# An antibody Fv against a Cytophagales response regulator

The target was a response regulator from Cytophagales: MLDKPFKVFLVDDDPFCRQLMEQAIRGLDFQDVHSFDNGAACLDALIDEPDIIFLDQMMGSVSGTDALKAIKRFNPDIYVVLVSGQQQVQVAVDSLKYGAFDYVVKDEQLLDRITAVLTKIGQVQELLASRQKTKSKFLSLFSL

The starting Fv, numbered sequentially along each chain: VH: EVQLVESGGGLVQPGKSLKLSCEASGFIFSDYEMHWVRQAPGRGLESVAYINRDGSSTKYADAVKGRFTVSRDNAKNLLFLQMNILKSEDTAMYYCARLNLLAGYWGQGTMVTVSS VL: DIQMTQSPSSLPASLGDRVTINCQASQDIGKHINWYQQKPGKAPKLLIYYSFFLEDGVPSRFSGSGSGRDSSFTISSLESEDIGSYYCQQNKKLLVTFGPGTKLEIK

Predicted structure:
Amino acid sequence: MLDKPFKVFLVDDDPFCRQLMEQAIRGLDFQDVHSFDNGAACLDALIDEPDIIFLDQMMGSVSGTDALKAIKRFNPDIYVVLVSGQQQVQVAVDSLKYGAFDYVVKDEQLLDRITAVLTKIGQVQELLASRQKTKSKFLSLFSL
Amino acid sequence: EVQLVESGGGLVQPGKSLKLSCEASGFIFSDYEMHWVRQAPGRGLESVAYINRDGSSTKYADAVKGRFTVSRDNAKNLLFLQMNILKSEDTAMYYCARLNLLAGYWGQGTMVTVSS
Amino acid sequence: DIQMTQSPSSLPASLGDRVTINCQASQDIGKHINWYQQKPGKAPKLLIYYSFFLEDGVPSRFSGSGSGRDSSFTISSLESEDIGSYYCQQNKKLLVTFGPGTKLEIK
């Protein structure tokens, strides 16, 4: 359980995909969701301190891979999830190289993939919060 | 690695036409907007043309509007510049470039010389 | 189109000097500015993007700053390999446009 609601950015230049993914993320109890139709608008908005960015690879003047690199240099603590309409090995390799948290394919399992990624992010945040405060009860649930 | 290789330059008479090509590799070409930029000898950099990812939108410098046409073939990873009604002031090195807010990749350029 | 100006046009400097190049846009471009180095006979090479990010492989003596209409590019301690021409470029509006360039020379 996080101490504050996550701020989520969603960046996709396709208005249909953007709306579909926003509804999916909101349906998972993420209420602080902001949508952008291009990478430059997302970069200009980083001052608003998002926690998670879902970042489409296929964007106009700024590709998802280019934006990922800049976002992680701006703030390495932002969880960036690259999203692509097709499996492409080179995009997945590049995303790992530039520090993406995960790479997600837009297919019929998209909601399950988003749920899995957001669950992983929540688990990482609980671990980080417990190290800062030394009292996190989340770590006791994972005591092995 | 990103590679851009221009070709098709040369010596041409005023009023004639020339078509430049650029072969892209090392990235997914259809994911990126592309540019042509030129540099006259001893001069600065001047944007010539822009084309979006699928080729549906283009823009041109005023000096070349109506004479030059940018196009792309995403299946072949090729960018083109058709240059018609060439003038002596079009003499320049022509660069194929992948430019955006976060990137600047350039080919080595191809020289176009327009002289009588 | 957004017009870009750049000063100085020519910059003689000694090794070890701190060098600053200024760029001004005709309208607000925020941080949407890139800086390029061009050596004679070579294509431009990206040094700085988004006003202040250093491109991979570029030495840390290079830096950029600025927002709005005014931007600057700095070399903290000039080295002999830094000789060449430097261009600012706006990425706020299409067509992208370049400053007229600064020729950096050893005096």

All structures and effects described here were computed, not measured by experiment.

## CDR-L2 and its heavy-chain neighbors

Modeling suggested that, upon VL F53L, the binder lost much of its affinity. In the starting design, the first baseline, this CDR-L2 ring lay against target A70, R73 and F74. Leucine offers less flat surface, but the variant could not be placed reliably, so the cause remained uncertain.

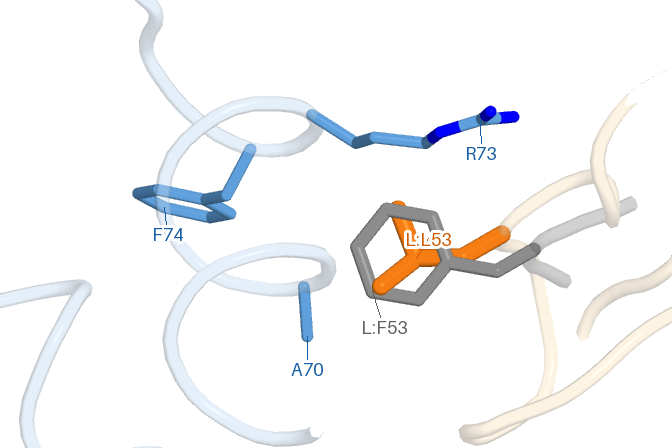
VL F53L beside target A70, R73 and F74, with the old side chain gray, the new one orange and the target blue. In every panel, a dashed line is a polar contact in that particular model; the description keeps to bonds found in a majority of the models.

The VH Y32N + L101M + L102A variant brought no predicted gain or loss, and the baseline stood. VH M101 reached beyond target A40 to L43 and V62, while VH A102 gave up leucine's hydrophobic contacts but hydrogen-bonded through its backbone to target K69. VH N32 only grazed target S63, where tyrosine had rested. These changes may have canceled out.

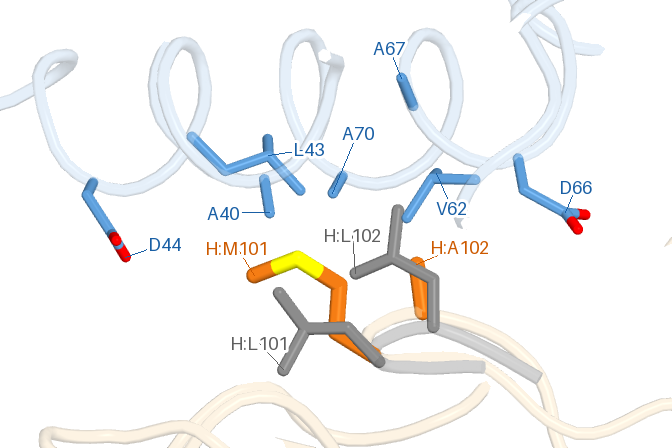
VH L102A and L101M near target A40, L43, V62, D66 and A70.

VL Y50H + F53T rendered the binder far less potent in the prediction. VL Y50 had covered target L43 and hydrogen-bonded to D44. Both replacements shrank aromatic side chains, plausibly leaving the target's helices poorly covered, though no dependable pose emerged.

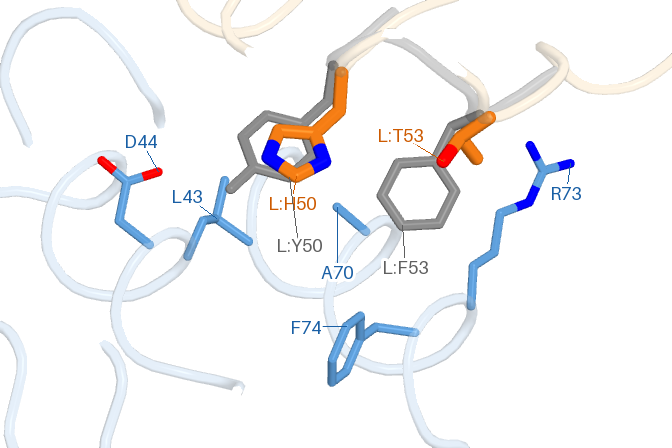
VL Y50H + F53T overlaid on the baseline pose, with target L43, D44, A70, R73 and F74.

With VH I28L + VL F53L, modeled affinity fell sharply. VH I28, in CDR-H1, had only brushed target Q88 and V91. The binding mode was unresolved, and this peripheral change evidently did not rescue VL F53L.

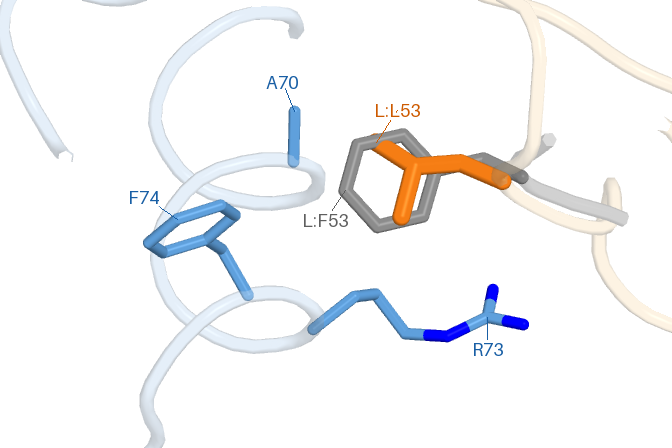
VL F53L facing target A70, R73 and F74.

The VH D31N + VL H32D + VL F53L variant was predicted to bind worse and was dropped. VH D31 had leaned on target M58, and VL H32 had hydrogen-bonded to target D44. An aspartate facing D44 could be repelled, but without a trustworthy model no single replacement could be blamed.

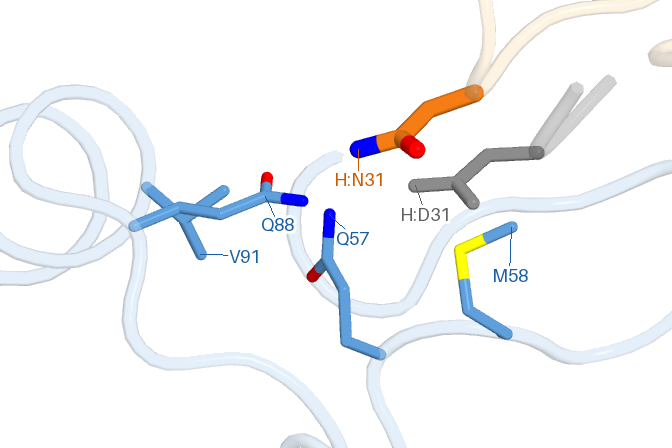
VH D31N among target Q57, M58, Q88 and V91.

VH L101K + VH L102I + VL L54V left the binder much less potent by calculation. The CDR-H3 leucines had covered target A40, L43, V62 and A70, a nonpolar patch where lysine's charge would be costly to bury. VL L54 had bonded to target R73 through its backbone, which branched valine might shift. No convincing complex was available to check either idea.

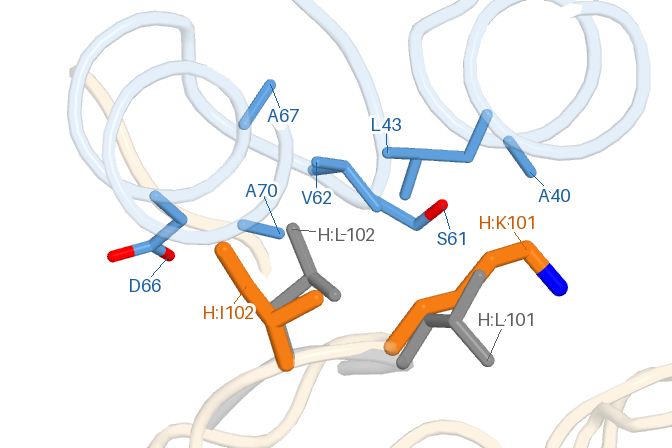
VH L102I and L101K overlaid on the baseline pose, near target A40, L43, V62 and A70.

Modeling suggested that, upon VH I28L + VH Y32N + VL F53L, the binder gained affinity, and this design became the baseline. VH L28 settled against target Q88. VL L53 kept target A70 and R73, while VL F52 took over F74, and VL Y49 traded its R73 hydrogen bond for contact with A70. Only VH Y32N distinguished this from the fourth design, so it made the difference in this background. Its faint contacts with target S63 and D66 did not explain why.

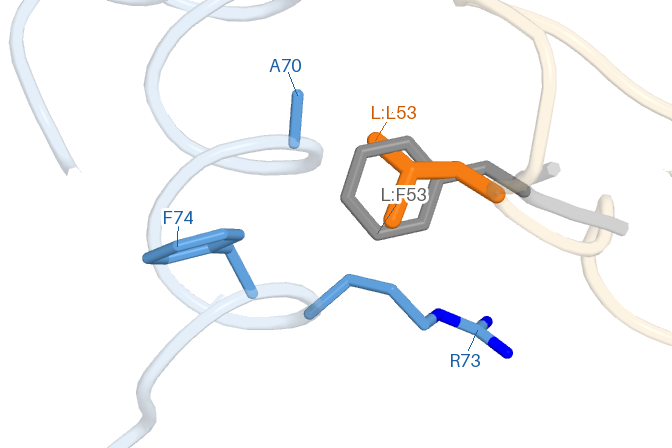
VL F53L with target A70, R73 and F74.

## Around target D66 and the adjoining loop

The VH E33S + N100H variant was predicted to bind far worse. VH E33 had rested on target S61, and VH N100 had touched V62 and hydrogen-bonded to D66. Serine may have been too short and histidine too bulky, although neither could be positioned with confidence.

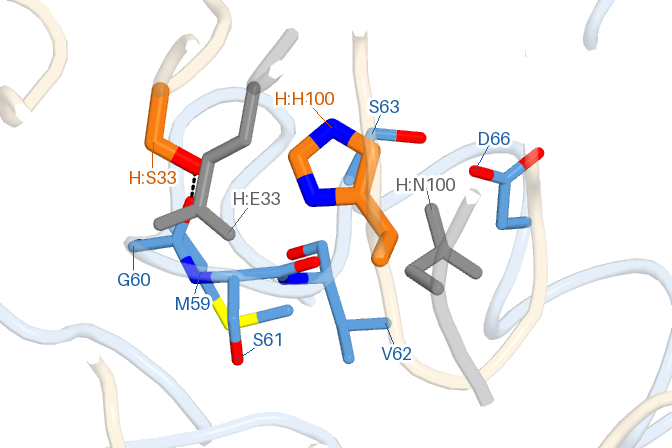
VH N100H + E33S beside target G60, S61, V62 and D66.

VL Y49R + F52G made the binder far less potent in the model, with no clear docking arrangement. Framework Y49 had covered target A70, and VL F52 had covered F74. Both rings were removed, and arginine may have been unwelcome near target K69 and R73.

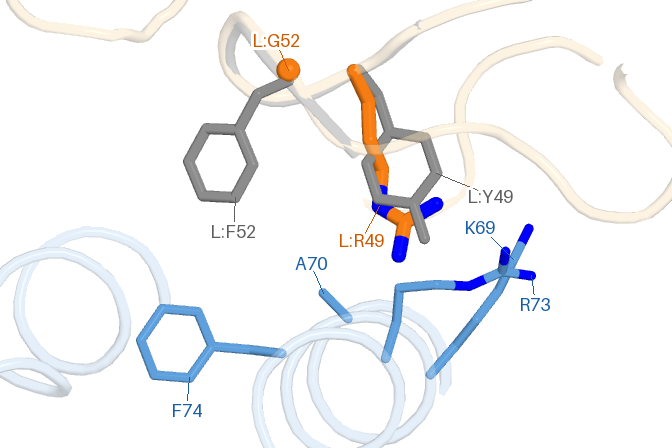
VL Y49R + F52G overlaid on the baseline pose, with target K69, A70, R73 and F74.

Upon VH D31S + VH R98H + VL Y49V, computed affinity dropped steeply. The original residues had supplied, respectively, a hydrogen bond to target Q57, a salt bridge to D66 and contact with A70. The new contacts were indeterminate, but a shorter, mostly neutral histidine would hardly sustain that bridge.

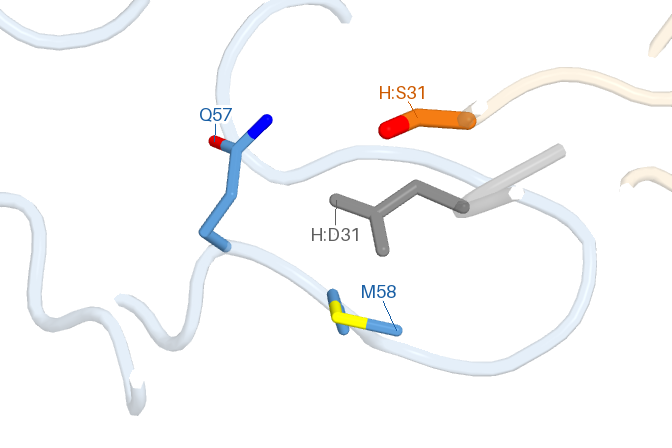
VH D31S beside target Q57 and M58.

The VH N100D variant was another large predicted loss. Asparagine's amide can donate a hydrogen bond to target D66, whereas aspartate, nearly identical in shape, would set one negative charge against another. That was the likeliest explanation, although the variant found no credible pose.

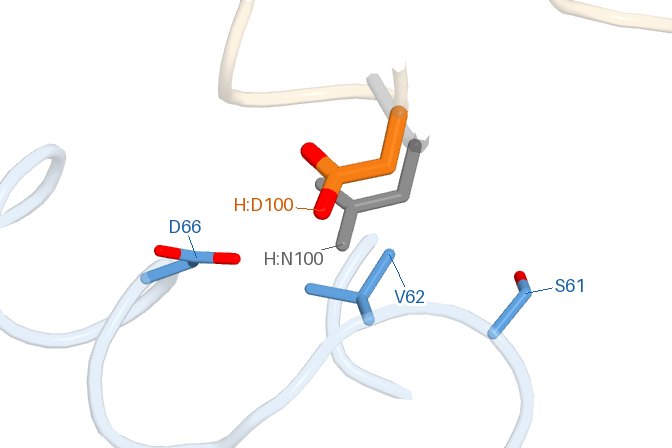
VH N100D near target S61, V62 and D66.

## CDR-H3 and the surface around target L43

VH R53Q + VH L102R + VL Y50I rendered the binder far weaker in prediction. The baseline residues had provided a salt bridge to target D13, hydrophobic cover over L43 and V62, and a hydrogen bond to D44. The replacements presumably compromised these, though the complex remained undefined.

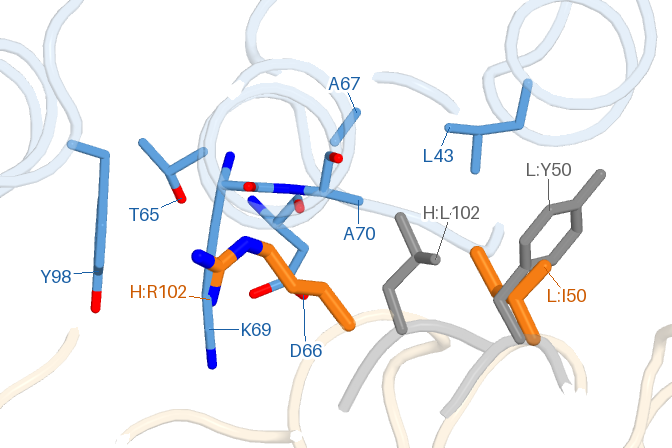
VH L102R and VL Y50I overlaid on the baseline pose, near target L43, D66, K69 and A70.

Modeling suggested that VH L101M increased affinity, and it was carried forward. Leucine had contacted only target A40, whereas methionine also reached L43 and V62. Its longer, flexible, uncharged side chain apparently filled this patch better, and the gain came despite losing the VH R53 salt bridge to target D13.

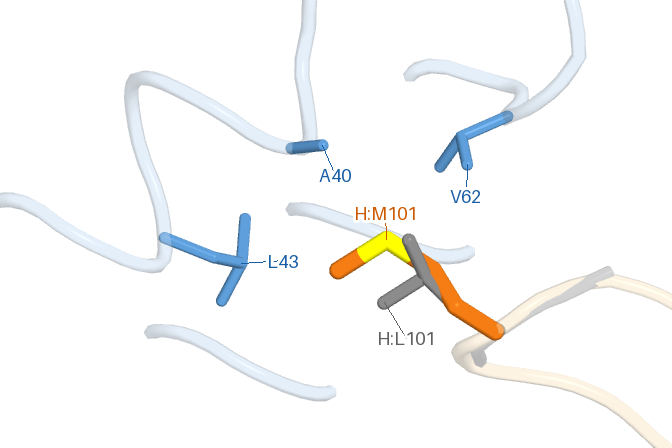
VH L101M against target A40, L43 and V62.

The VL G30S variant was predicted to bind about as well as the baseline and was not kept. Glycine had made no persistent contact, and serine merely skimmed target D44, consistent with a peripheral CDR-L1 position.

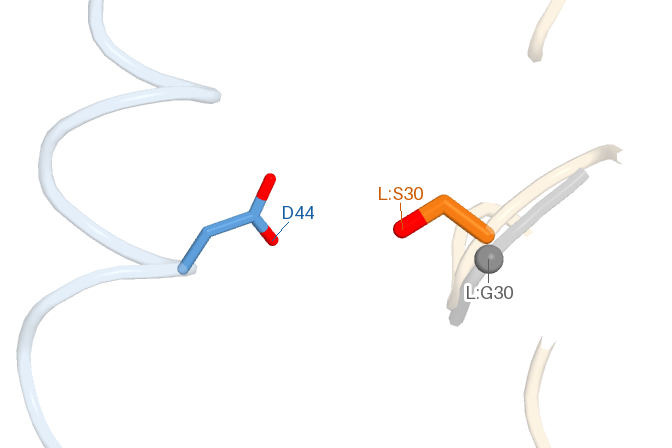
VL G30S near target D44.

VH R53S + VL Y50N rendered the binder much less potent in the calculations. VH R53 had lain along target M58, while VL Y50 had covered L43 and hydrogen-bonded to the backbone there and to D44. The shorter side chains probably could not reach, but their placement was uncertain.

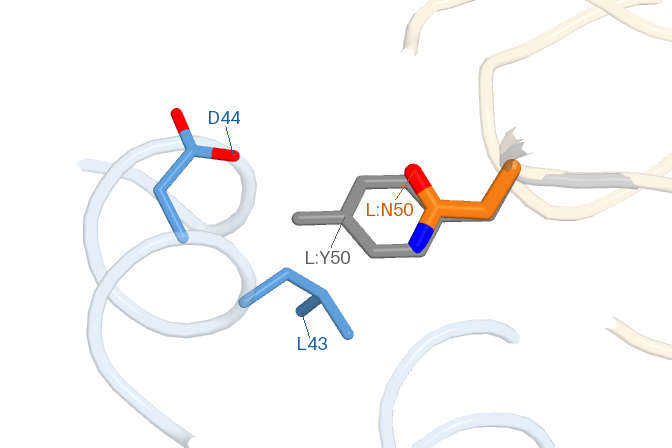
VL Y50N overlaid on the baseline pose, with target L43 and D44.

Upon VH L102A + VL K31N, modeled affinity rose, giving a new baseline. Alanine relinquished target L43, V62, A67 and A70, kept D66 and added a backbone hydrogen bond to K69. VL H32 gained contact with target D44, while hydrogen bonds from VH Y105 to K69 and from VL Y50 to the D44 backbone disappeared. With VH M101 covering the hydrophobic patch, a small neighbor may have allowed closer seating. VL position 31 made no steady contact either way, but neither replacement was tested alone.

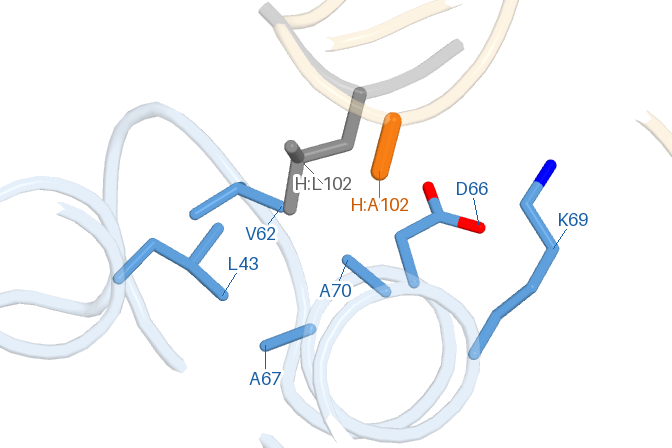
VH L102A among target L43, V62, D66, K69 and A70.

## The rim at target Q57 and K69

The VH D31V + VH Y105G + VL E55I variant was predicted to bind far worse and was set aside. VH D31 had hydrogen-bonded to target Q57, VL E55 had formed a salt bridge with K69, and VH Y105 had lightly touched K69 and Y98. No reliable pose resulted, but nonpolar side chains could not have replaced those polar bonds.

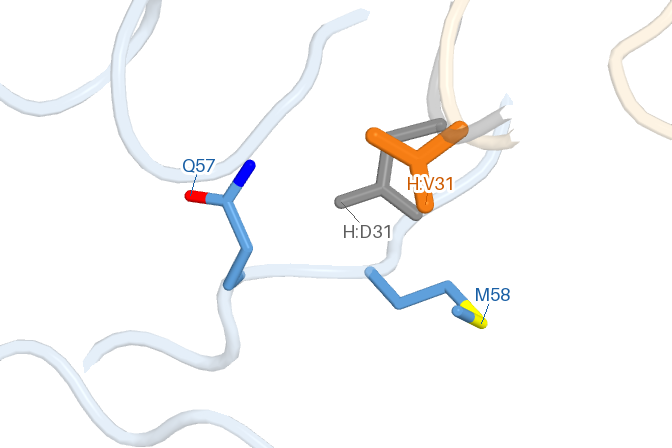
VH D31V overlaid on the baseline pose, with target Q57 and M58.

## The interface as a whole

The best design carried VH I28L + Y32N + L101M + L102A and VL K31N + F53L. It was predicted to bind far better than the start, with moderate confidence in its interface.

Its sequence was: VH: EVQLVESGGGLVQPGKSLKLSCEASGFLFSDNEMHWVRQAPGRGLESVAYINRDGSSTKYADAVKGRFTVSRDNAKNLLFLQMNILKSEDTAMYYCARLNMAAGYWGQGTMVTVSS VL: DIQMTQSPSSLPASLGDRVTINCQASQDIGNHINWYQQKPGKAPKLLIYYSFLLEDGVPSRFSGSGSGRDSSFTISSLESEDIGSYYCQQNKKLLVTFGPGTKLEIK

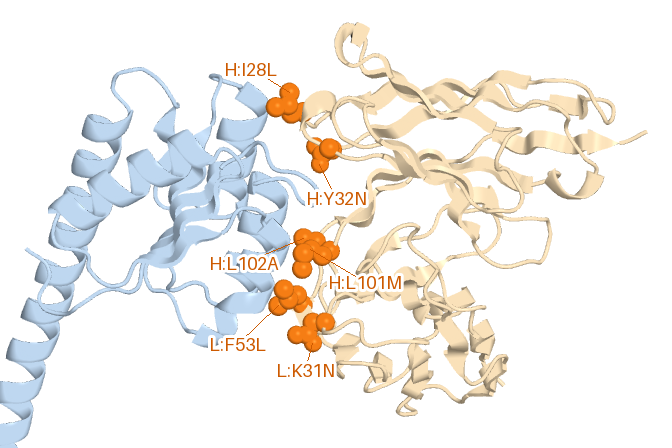
The whole final complex, with the target pale blue, the binder pale orange and side chains differing from the start as orange spheres.

The predictions favored a flexible hydrophobic side chain at VH 101 over target A40, L43 and V62, with a small neighbor at VH 102. Aromatic VL Y49, Y50 and F52 covered the target's helices around L43, A70 and F74. Leucine at VL 53 was favored only in the design that also brought VH L28 and N32.

Around this core, the models favored complementary polar groups: VH R98 and N100 for target D66, VH R53 for D13, VH D31 for Q57, VL H32 and Y50 for D44, and acidic VL E55 and D56 for K69 and R73. The clearest thing to avoid was an acid at VH 100. Charges at VH 101 or 102, loss of those three aromatics and removal of salt-bridge partners also looked unfavorable, though they were tested only in combinations.